The target is a bacterial transcriptional regulator of the ArsR family, and the binder is a nanobody. The site is mostly helical, with a stretch rich in leucine and alanine near the N terminus lying beside charged side chains from the C-terminal region.

Target sequence: MTIAAAQLGLTLAACTPIFAALGEIARQQILLLLTEHGELNVNQLTERLPLSRPAISHHLKVLRQAGLVRVRRAGVENHYGLAIDDAIALLDRFVAELKRCD

Starting nanobody: ELQLVESGGGLVQAGGSLTVSCAASGRISSFELMGWSRQAPGKERELVAVITRRGATNYADTVKGRFTISRDNAKNTLYLQMNSLKPEDTAMYYCAADDSRDRPGYYWGQGTQVTVSG

The two are predicted to dock like this:
Amino acid sequence: MTIAAAQLGLTLAACTPIFAALGEIARQQILLLLTEHGELNVNQLTERLPLSRPAISHHLKVLRQAGLVRVRRAGVENHYGLAIDDAIALLDRFVAELKRCD
Amino acid sequence: ELQLVESGGGLVQAGGSLTVSCAASGRISSFELMGWSRQAPGKERELVAVITRRGATNYADTVKGRFTISRDNAKNTLYLQMNSLKPEDTAMYYCAADDSRDRPGYYWGQGTQVTVSG
Repeated sequence: MTIAAAQLGLTLAACTPIFAALGEIARQQILLLLTEHGELNVNQLTERLPLSRPAISHHLKVLRQAGLVRVRRAGVENHYGLAIDDAIALLDRFVAELKRCD
Repeated sequence: ELQLVESGGGLVQAGGSLTVSCAASGRISSFELMGWSRQAPGKERELVAVITRRGATNYADTVKGRFTISRDNAKNTLYLQMNSLKPEDTAMYYCAADDSRDRPGYYWGQGTQVTVSG
């Protein structure tokens, strides 16, 4: 196996959680709302989406673990916002590695 | 130039455990990713595990549930904890890092041998 193929494999594996997180429409909708509003808590997301509170909380956990959202605790509430810089860096690296295989 | 040095390989009985380590000569907190690959004699090098700067992990299906990748930024060290080892885990294990903010970007270690008998 070439060094380039080994590097592409590592980078793709590192991006897989990002692709999995973005692959559901519910999580895409959450990210779009955070883009529009900056920060939202779970109640505010529940008001805007046809999803239960436990479902939204689950989706937020997946997004946080994939490195796409950050959480800020304010009193008894968690406020969520976009935190995509690290994910963008990984995706840029993946695209760069793919282009070298062209 | 960044150097990666693996250690902790050796001979272990099937069903046993072993931790391999990868010491970096520079700060690992800035790397976009670090990971482990392995190569058995006569086979292709294969991905084992990766960890990102933010701590997200992914594993090859063949090692899921048995292996754990982790890192200690204060010690500039990447770890692979291997449990429930099987003879098919026998391979040279290579550490890799990608820091796109430095040139040339990707770095590899020389490898550490893990041999699982029995």

Numbering runs sequentially along each chain and follows no antibody scheme. All structures and effects on binding are computed estimates, with no experimental test behind them.

At the outset, the nanobody's Leu33, Leu47, Val50 and Trp108 gather around target Leu10 and its neighbours. Binder Arg53 and Arg54 form salt bridges with target Asp86, and binder Asp98 pairs with target Arg93.

The first step, valine in place of Ala56 in CDR2, is predicted to stabilize the complex. Alanine only grazes target Gln65, whereas valine rests against target Pro17, whose nonpolar ring probably suits the added methyl groups. Although binder Arg54 loses its salt bridge, this variant becomes the running best.

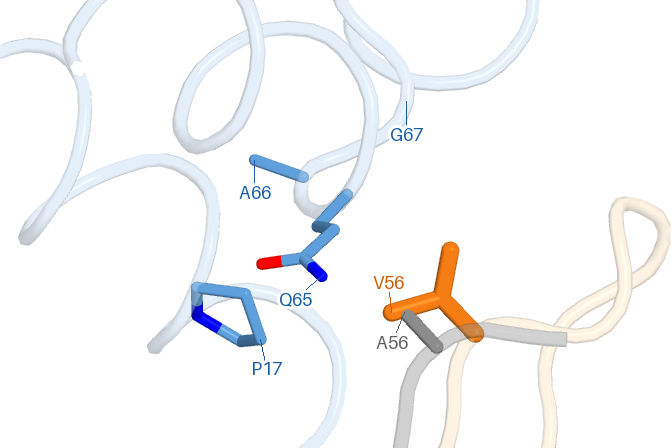
Valine in place of Ala56 near target Pro17, Gln65 and Ala66, with the old side chain gray, the new one orange and target residues blue. Throughout, dashed lines are the polar contacts of just the one model drawn; the description keeps to bonds found in a majority of the models.

With histidine in place of Asp99 in CDR3, the modelled interface deteriorates. The aspartate lies at the fringe of target Arg93, and histidine finds no lasting partner. Removing a negative charge near that arginine may be the cost, and Asp99 stays.

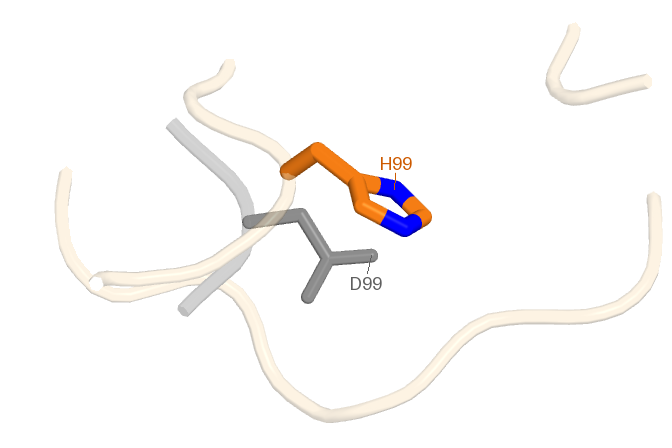
Histidine in place of Asp99, with no target residue close enough to draw.

Arginine in place of Gly105, together with methionine in place of Tyr106, makes the nanobody more likely to bind, by the model. Tyrosine lies against target Gln7, Leu10 and Glu97, of which methionine keeps only Gln7. However, backbone hydrogen bonds now link binder Arg105 to target Arg93 and binder Pro104 to target Gln7 and Arg93, while binder Glu32 gains a salt bridge to Arg93. CDR3 seems to sit better as a whole, and both substitutions are carried forward.

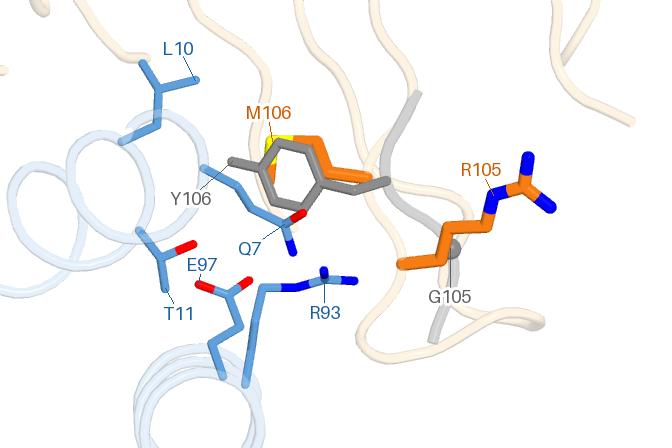
Arginine in place of Gly105 and methionine in place of Tyr106, near target Gln7, Leu10 and Arg93.

Next come isoleucine in place of Leu33 and alanine in place of Asn58, and the predicted effect is strongly negative. In the running best, Leu33 covers target Thr11, Ala14 and Leu90, and Asn58 hydrogen-bonds to the backbone of target Ala13. The variant cannot be placed reliably, so the altered branching, the missing amide or both could be responsible. Neither is kept.

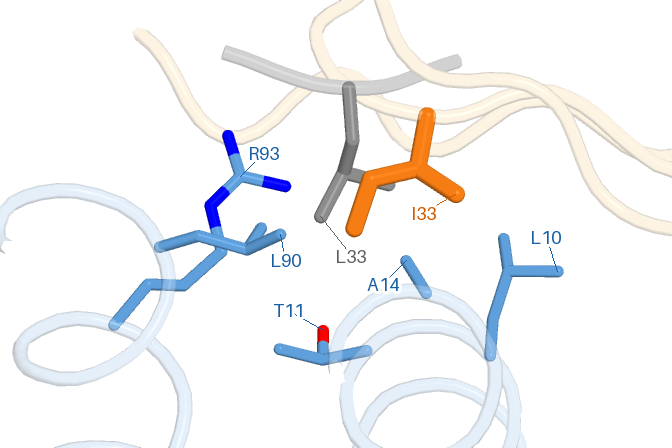
Isoleucine in place of Leu33, near target Thr11, Ala14 and Leu90.

Tyrosine in place of Met106, with Arg105 retained, is inferior by the score. The ring makes more contacts of its own, including hydrogen bonds to target Thr11 and the Gln7 backbone. Yet binder Pro104 loses its backbone hydrogen bonds and binder Glu32 its salt bridge. In this background the neighbours apparently lose more than tyrosine gains, so methionine remains.

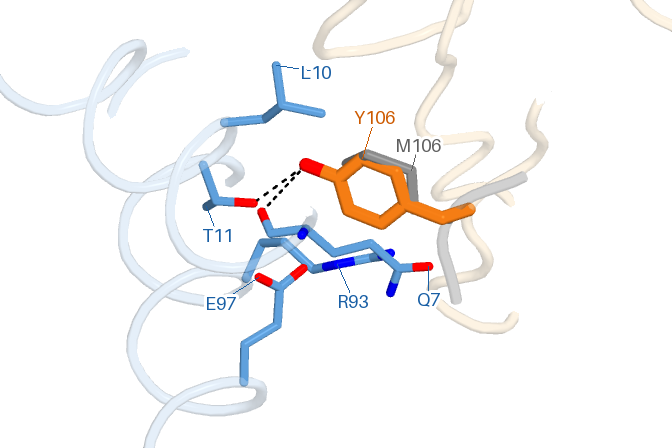
Tyrosine in place of Met106, near target Gln7, Leu10, Thr11 and Arg93.

Tyrosine in place of both Arg54 and Arg103 is predicted to destabilize the complex greatly. Tyr54 still lies against target Asp86, and Tyr103 replaces a like-charge approach to target Arg93 with packing. Elsewhere, though, the salt bridges of binder Glu32 and Arg53 disappear, along with the backbone hydrogen bond of Arg105. Those losses plausibly outweigh any relief of repulsion, and the pair is dropped.

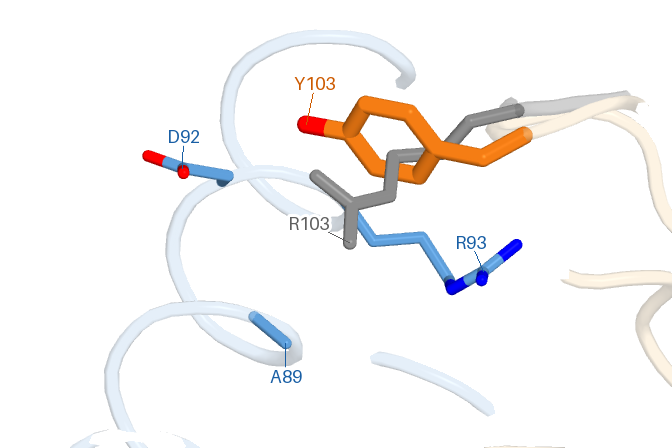
Tyrosine in place of Arg103, near target Ala89, Asp92 and Arg93.

Serine in place of Arg53 leaves the nanobody far less likely to bind, by the model. Arginine both leans on target Asp86 and pairs with its charge, while the serine variant has no dependable pose. Serine is probably too short to reach the carboxylate, and Arg53 stays.

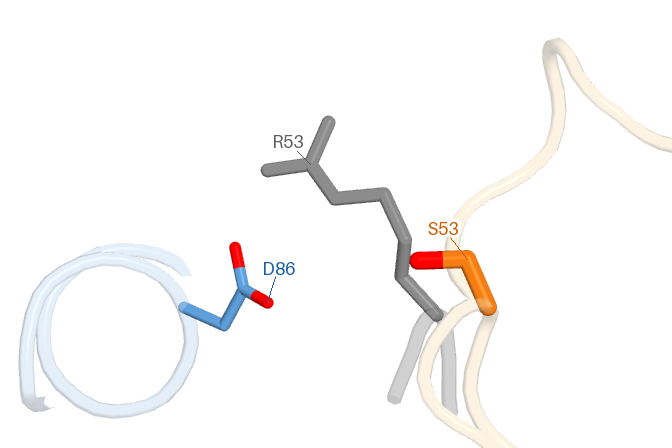
Serine in place of Arg53, near target Asp86.

The predicted effect of histidine in place of Met106 is strongly negative. Methionine contacts target Gln7, but with histidine no convincing arrangement emerges. A short, polar ring may fit poorly where a flexible chain or a larger aromatic can be accommodated, though no contacts confirm this. The running best is unchanged.

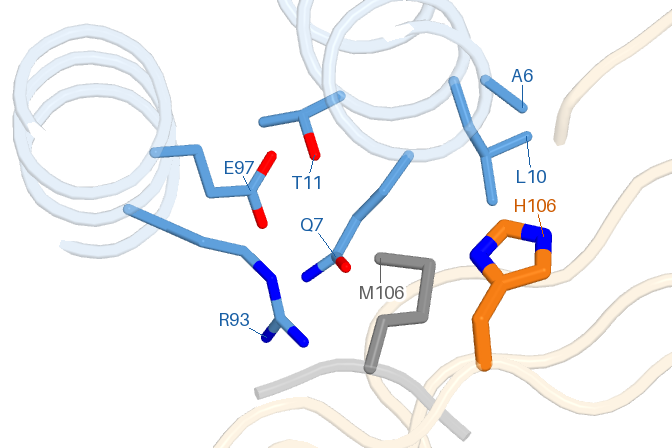
Histidine in place of Met106, near target Gln7, Leu10 and Thr11.

Leucine in place of Gly35, combined with glutamine in place of Arg54, is far inferior by the score. Gly35 just reaches target Leu10, and Arg54 lies along target Asp86. With the variant's placement uncertain, crowding by leucine and loss of positive charge are both possible causes, and both substitutions are discarded.

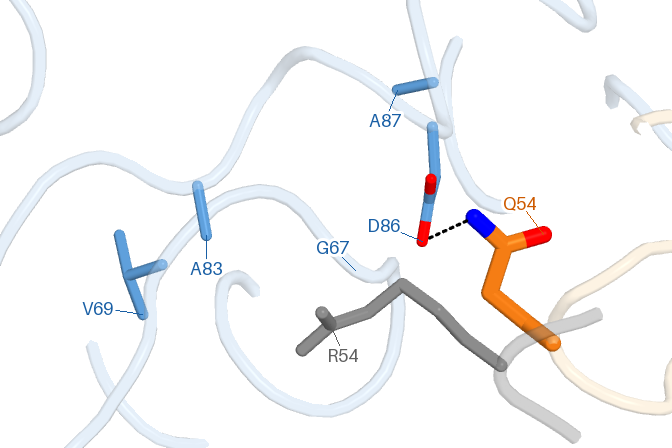
Glutamine in place of Arg54, near target Gly67, Ala83 and Asp86.

When phenylalanine goes in place of Val50, the modelled interface deteriorates sharply. Valine nestles against target Leu10, Ala13 and Ala14, and the variant yields no trustworthy complex. There is probably no room for a ring so close to the helix, so valine is retained.

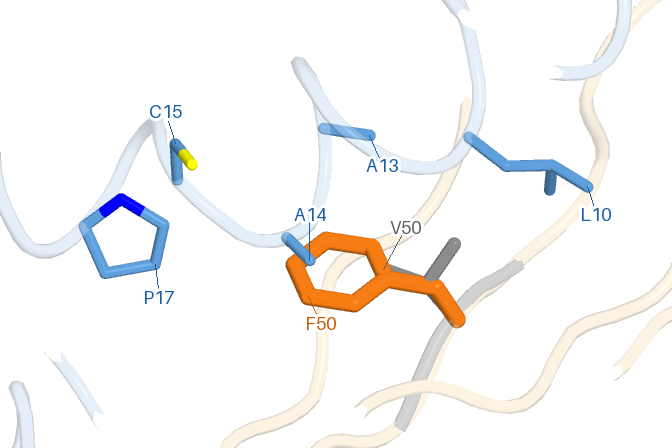
Phenylalanine in place of Val50, laid onto the earlier design's pose near target Leu10, Ala13 and Ala14.

The following step puts leucine in place of Val56 and tyrosine in place of Thr57, and is predicted to destabilize the complex severely. Leu56 leaves target Pro17 for Gly67, while Tyr57, like threonine, only brushes Pro17. The nanobody shifts, losing the Glu32 salt bridge and the contact of its Leu33 with target Ala14. Added bulk at either position may be displacing it, and neither substitution is kept.

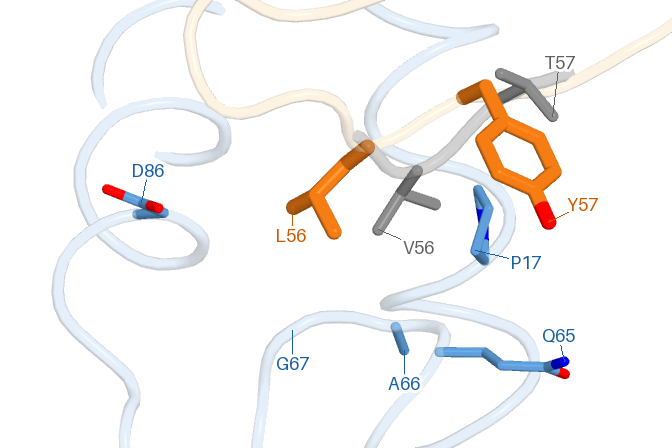
Leucine in place of Val56 and tyrosine in place of Thr57, near target Pro17 and Gly67.

With serine in place of Val56, binding is less likely, by the model. Serine merely skims target Pro17 and Gln65, and binder Arg105 loses its backbone hydrogen bond. Like the original alanine, serine appears to offer the proline too little nonpolar surface, so valine stays.

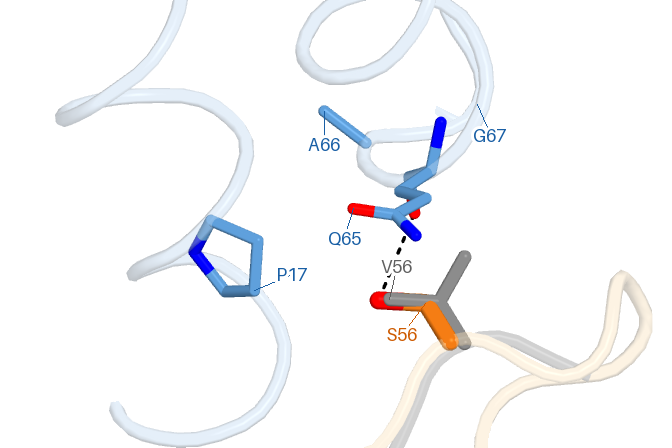
Serine in place of Val56, near target Pro17 and Gln65.

Histidine in place of Arg53 is inferior by the score. It still touches target Asp86, but a hydrogen bond replaces the salt bridge. The penalty is smaller than with serine, suggesting that reaching the aspartate helps and matching its charge helps further. Arginine is retained.

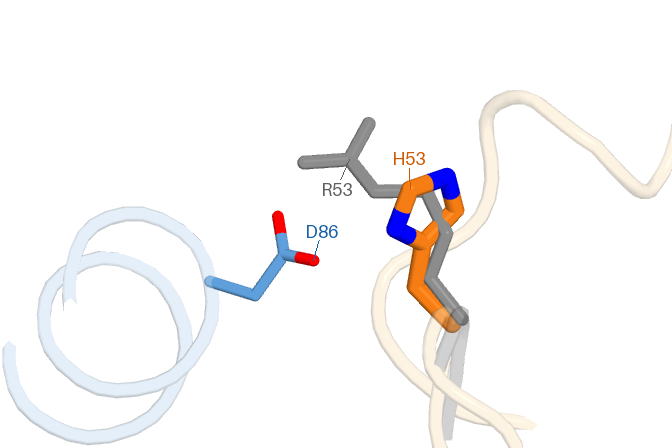
Histidine in place of Arg53, near target Asp86.

With leucine in place of Glu32 in CDR1, the modelled interface improves. Glutamate touches target Ala89 and pairs with Arg93; leucine gives up that salt bridge and contacts both Ala89 and Leu90. Covering this nonpolar patch seems to be worth more, even though binder Leu33 loses touch with target Thr11 and Ala14. This becomes the running best.

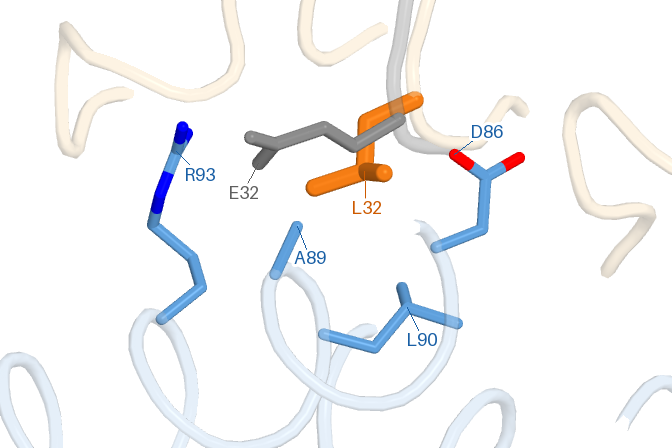
Leucine in place of Glu32, near target Ala89, Leu90 and Arg93.

In this new background, tyrosine in place of Met106 has an essentially neutral predicted effect. Both residues lie against target Gln7 and Leu10, and tyrosine adds hydrogen bonds to Gln7 and Thr11 without net benefit. Its earlier penalty may have depended on disturbing binder Glu32, which is now gone. Methionine stays.

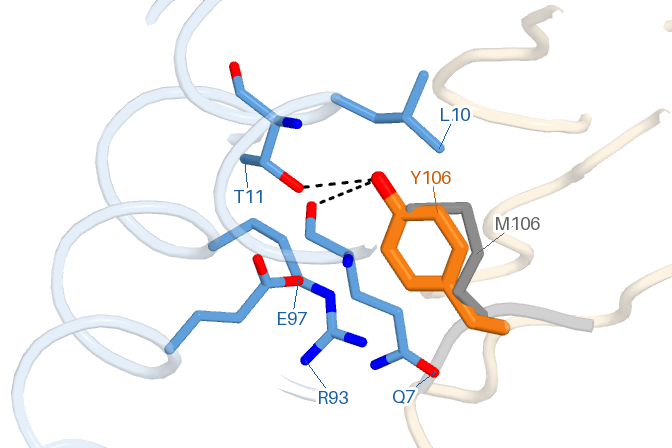
Tyrosine in place of Met106, near target Gln7, Leu10 and Thr11.

Aspartate in place of Val50, with leucine in place of Arg103, makes binding far less likely, by the model. No reliable pose results. Arg103 has no stable target contact here, so the likelier cause is a charge buried against target Leu10, Ala13 and Ala14, though the step does not separate the two substitutions. Both are set aside.

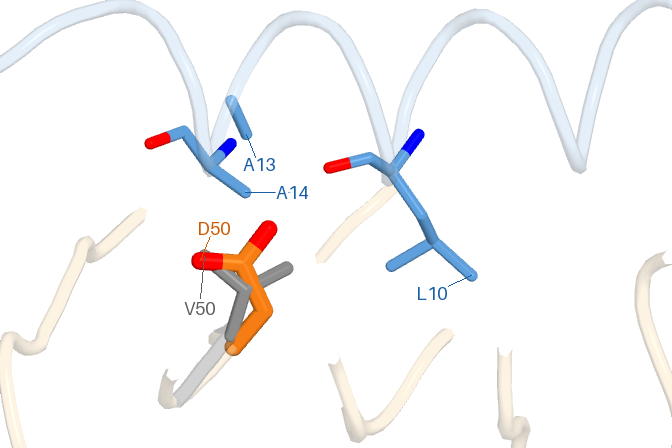
Aspartate in place of Val50, laid onto the earlier design's pose near target Leu10, Ala13 and Ala14.

Aspartate in place of Arg105 is predicted to stabilize the complex. By now the arginine makes only glancing contact with target Arg93, whereas aspartate forms a salt bridge with target Arg100. Binder Pro104 gains a backbone hydrogen bond to the same residue, and binder Leu33 returns to target Ala14. An acid plausibly suits this pair of target arginines better, and it is kept.

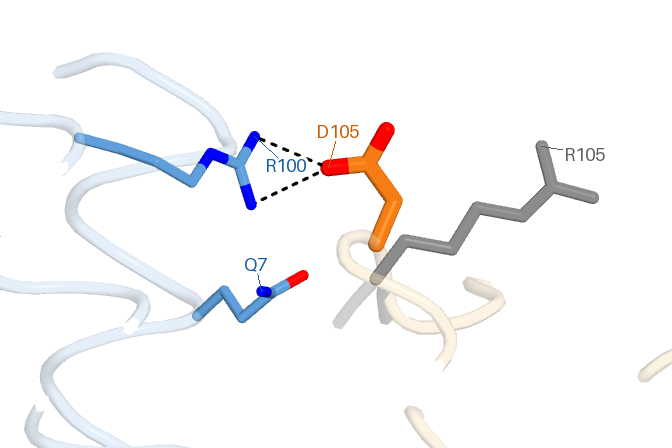
Aspartate in place of Arg105, near target Gln7 and Arg100.

The best design overall carries leucine in place of Glu32, valine in place of Ala56, aspartate in place of Gly105 and methionine in place of Tyr106. It is far superior to the start by the score, and its interface is modelled with confidence.

Final nanobody: ELQLVESGGGLVQAGGSLTVSCAASGRISSFLLMGWSRQAPGKERELVAVITRRGVTNYADTVKGRFTISRDNAKNTLYLQMNSLKPEDTAMYYCAADDSRDRPDMYWGQGTQVTVSG

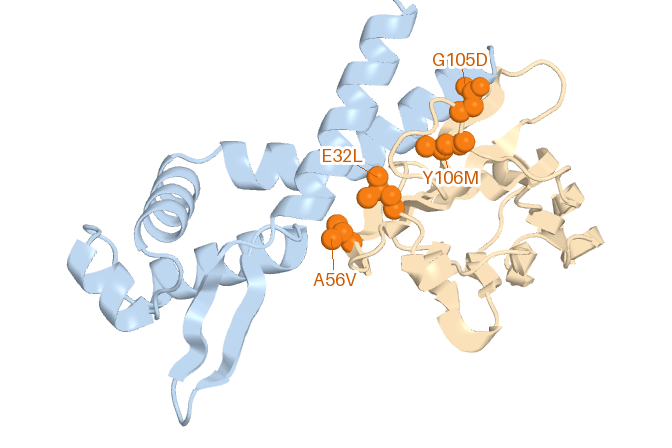
The whole final complex, with the target pale blue, the binder pale orange and the side chains that differ from the start as orange spheres.

For this target, the predictions favor a closely fitted nonpolar centre. Binder Leu33, Leu47, Val50 and Trp108 together cover target Leu10, Ala13 and Ala14, with leucine at 32 extending onto target Ala89 and Leu90 and valine at 56 meeting target Pro17. At binder position 106, methionine does at least as well as tyrosine. Around this centre they favor complementary charges: binder Arg53 for target Asp86, and binder Asp98 and Asp105 for target Arg93 and Arg100. Leu47, Asp98 and Trp108 are never varied, so their roles rest on modelled contacts alone.

In the binder, the predictions argue against a bulky ring at 50, a smaller residue at 56, histidine at 99 or 106, and loss of the charge at 53. A charge at 50, extra bulk at 35, 56 or 57, and substitutions at 33, 54, 58 or 103 also call for caution, although that evidence comes only from paired substitutions.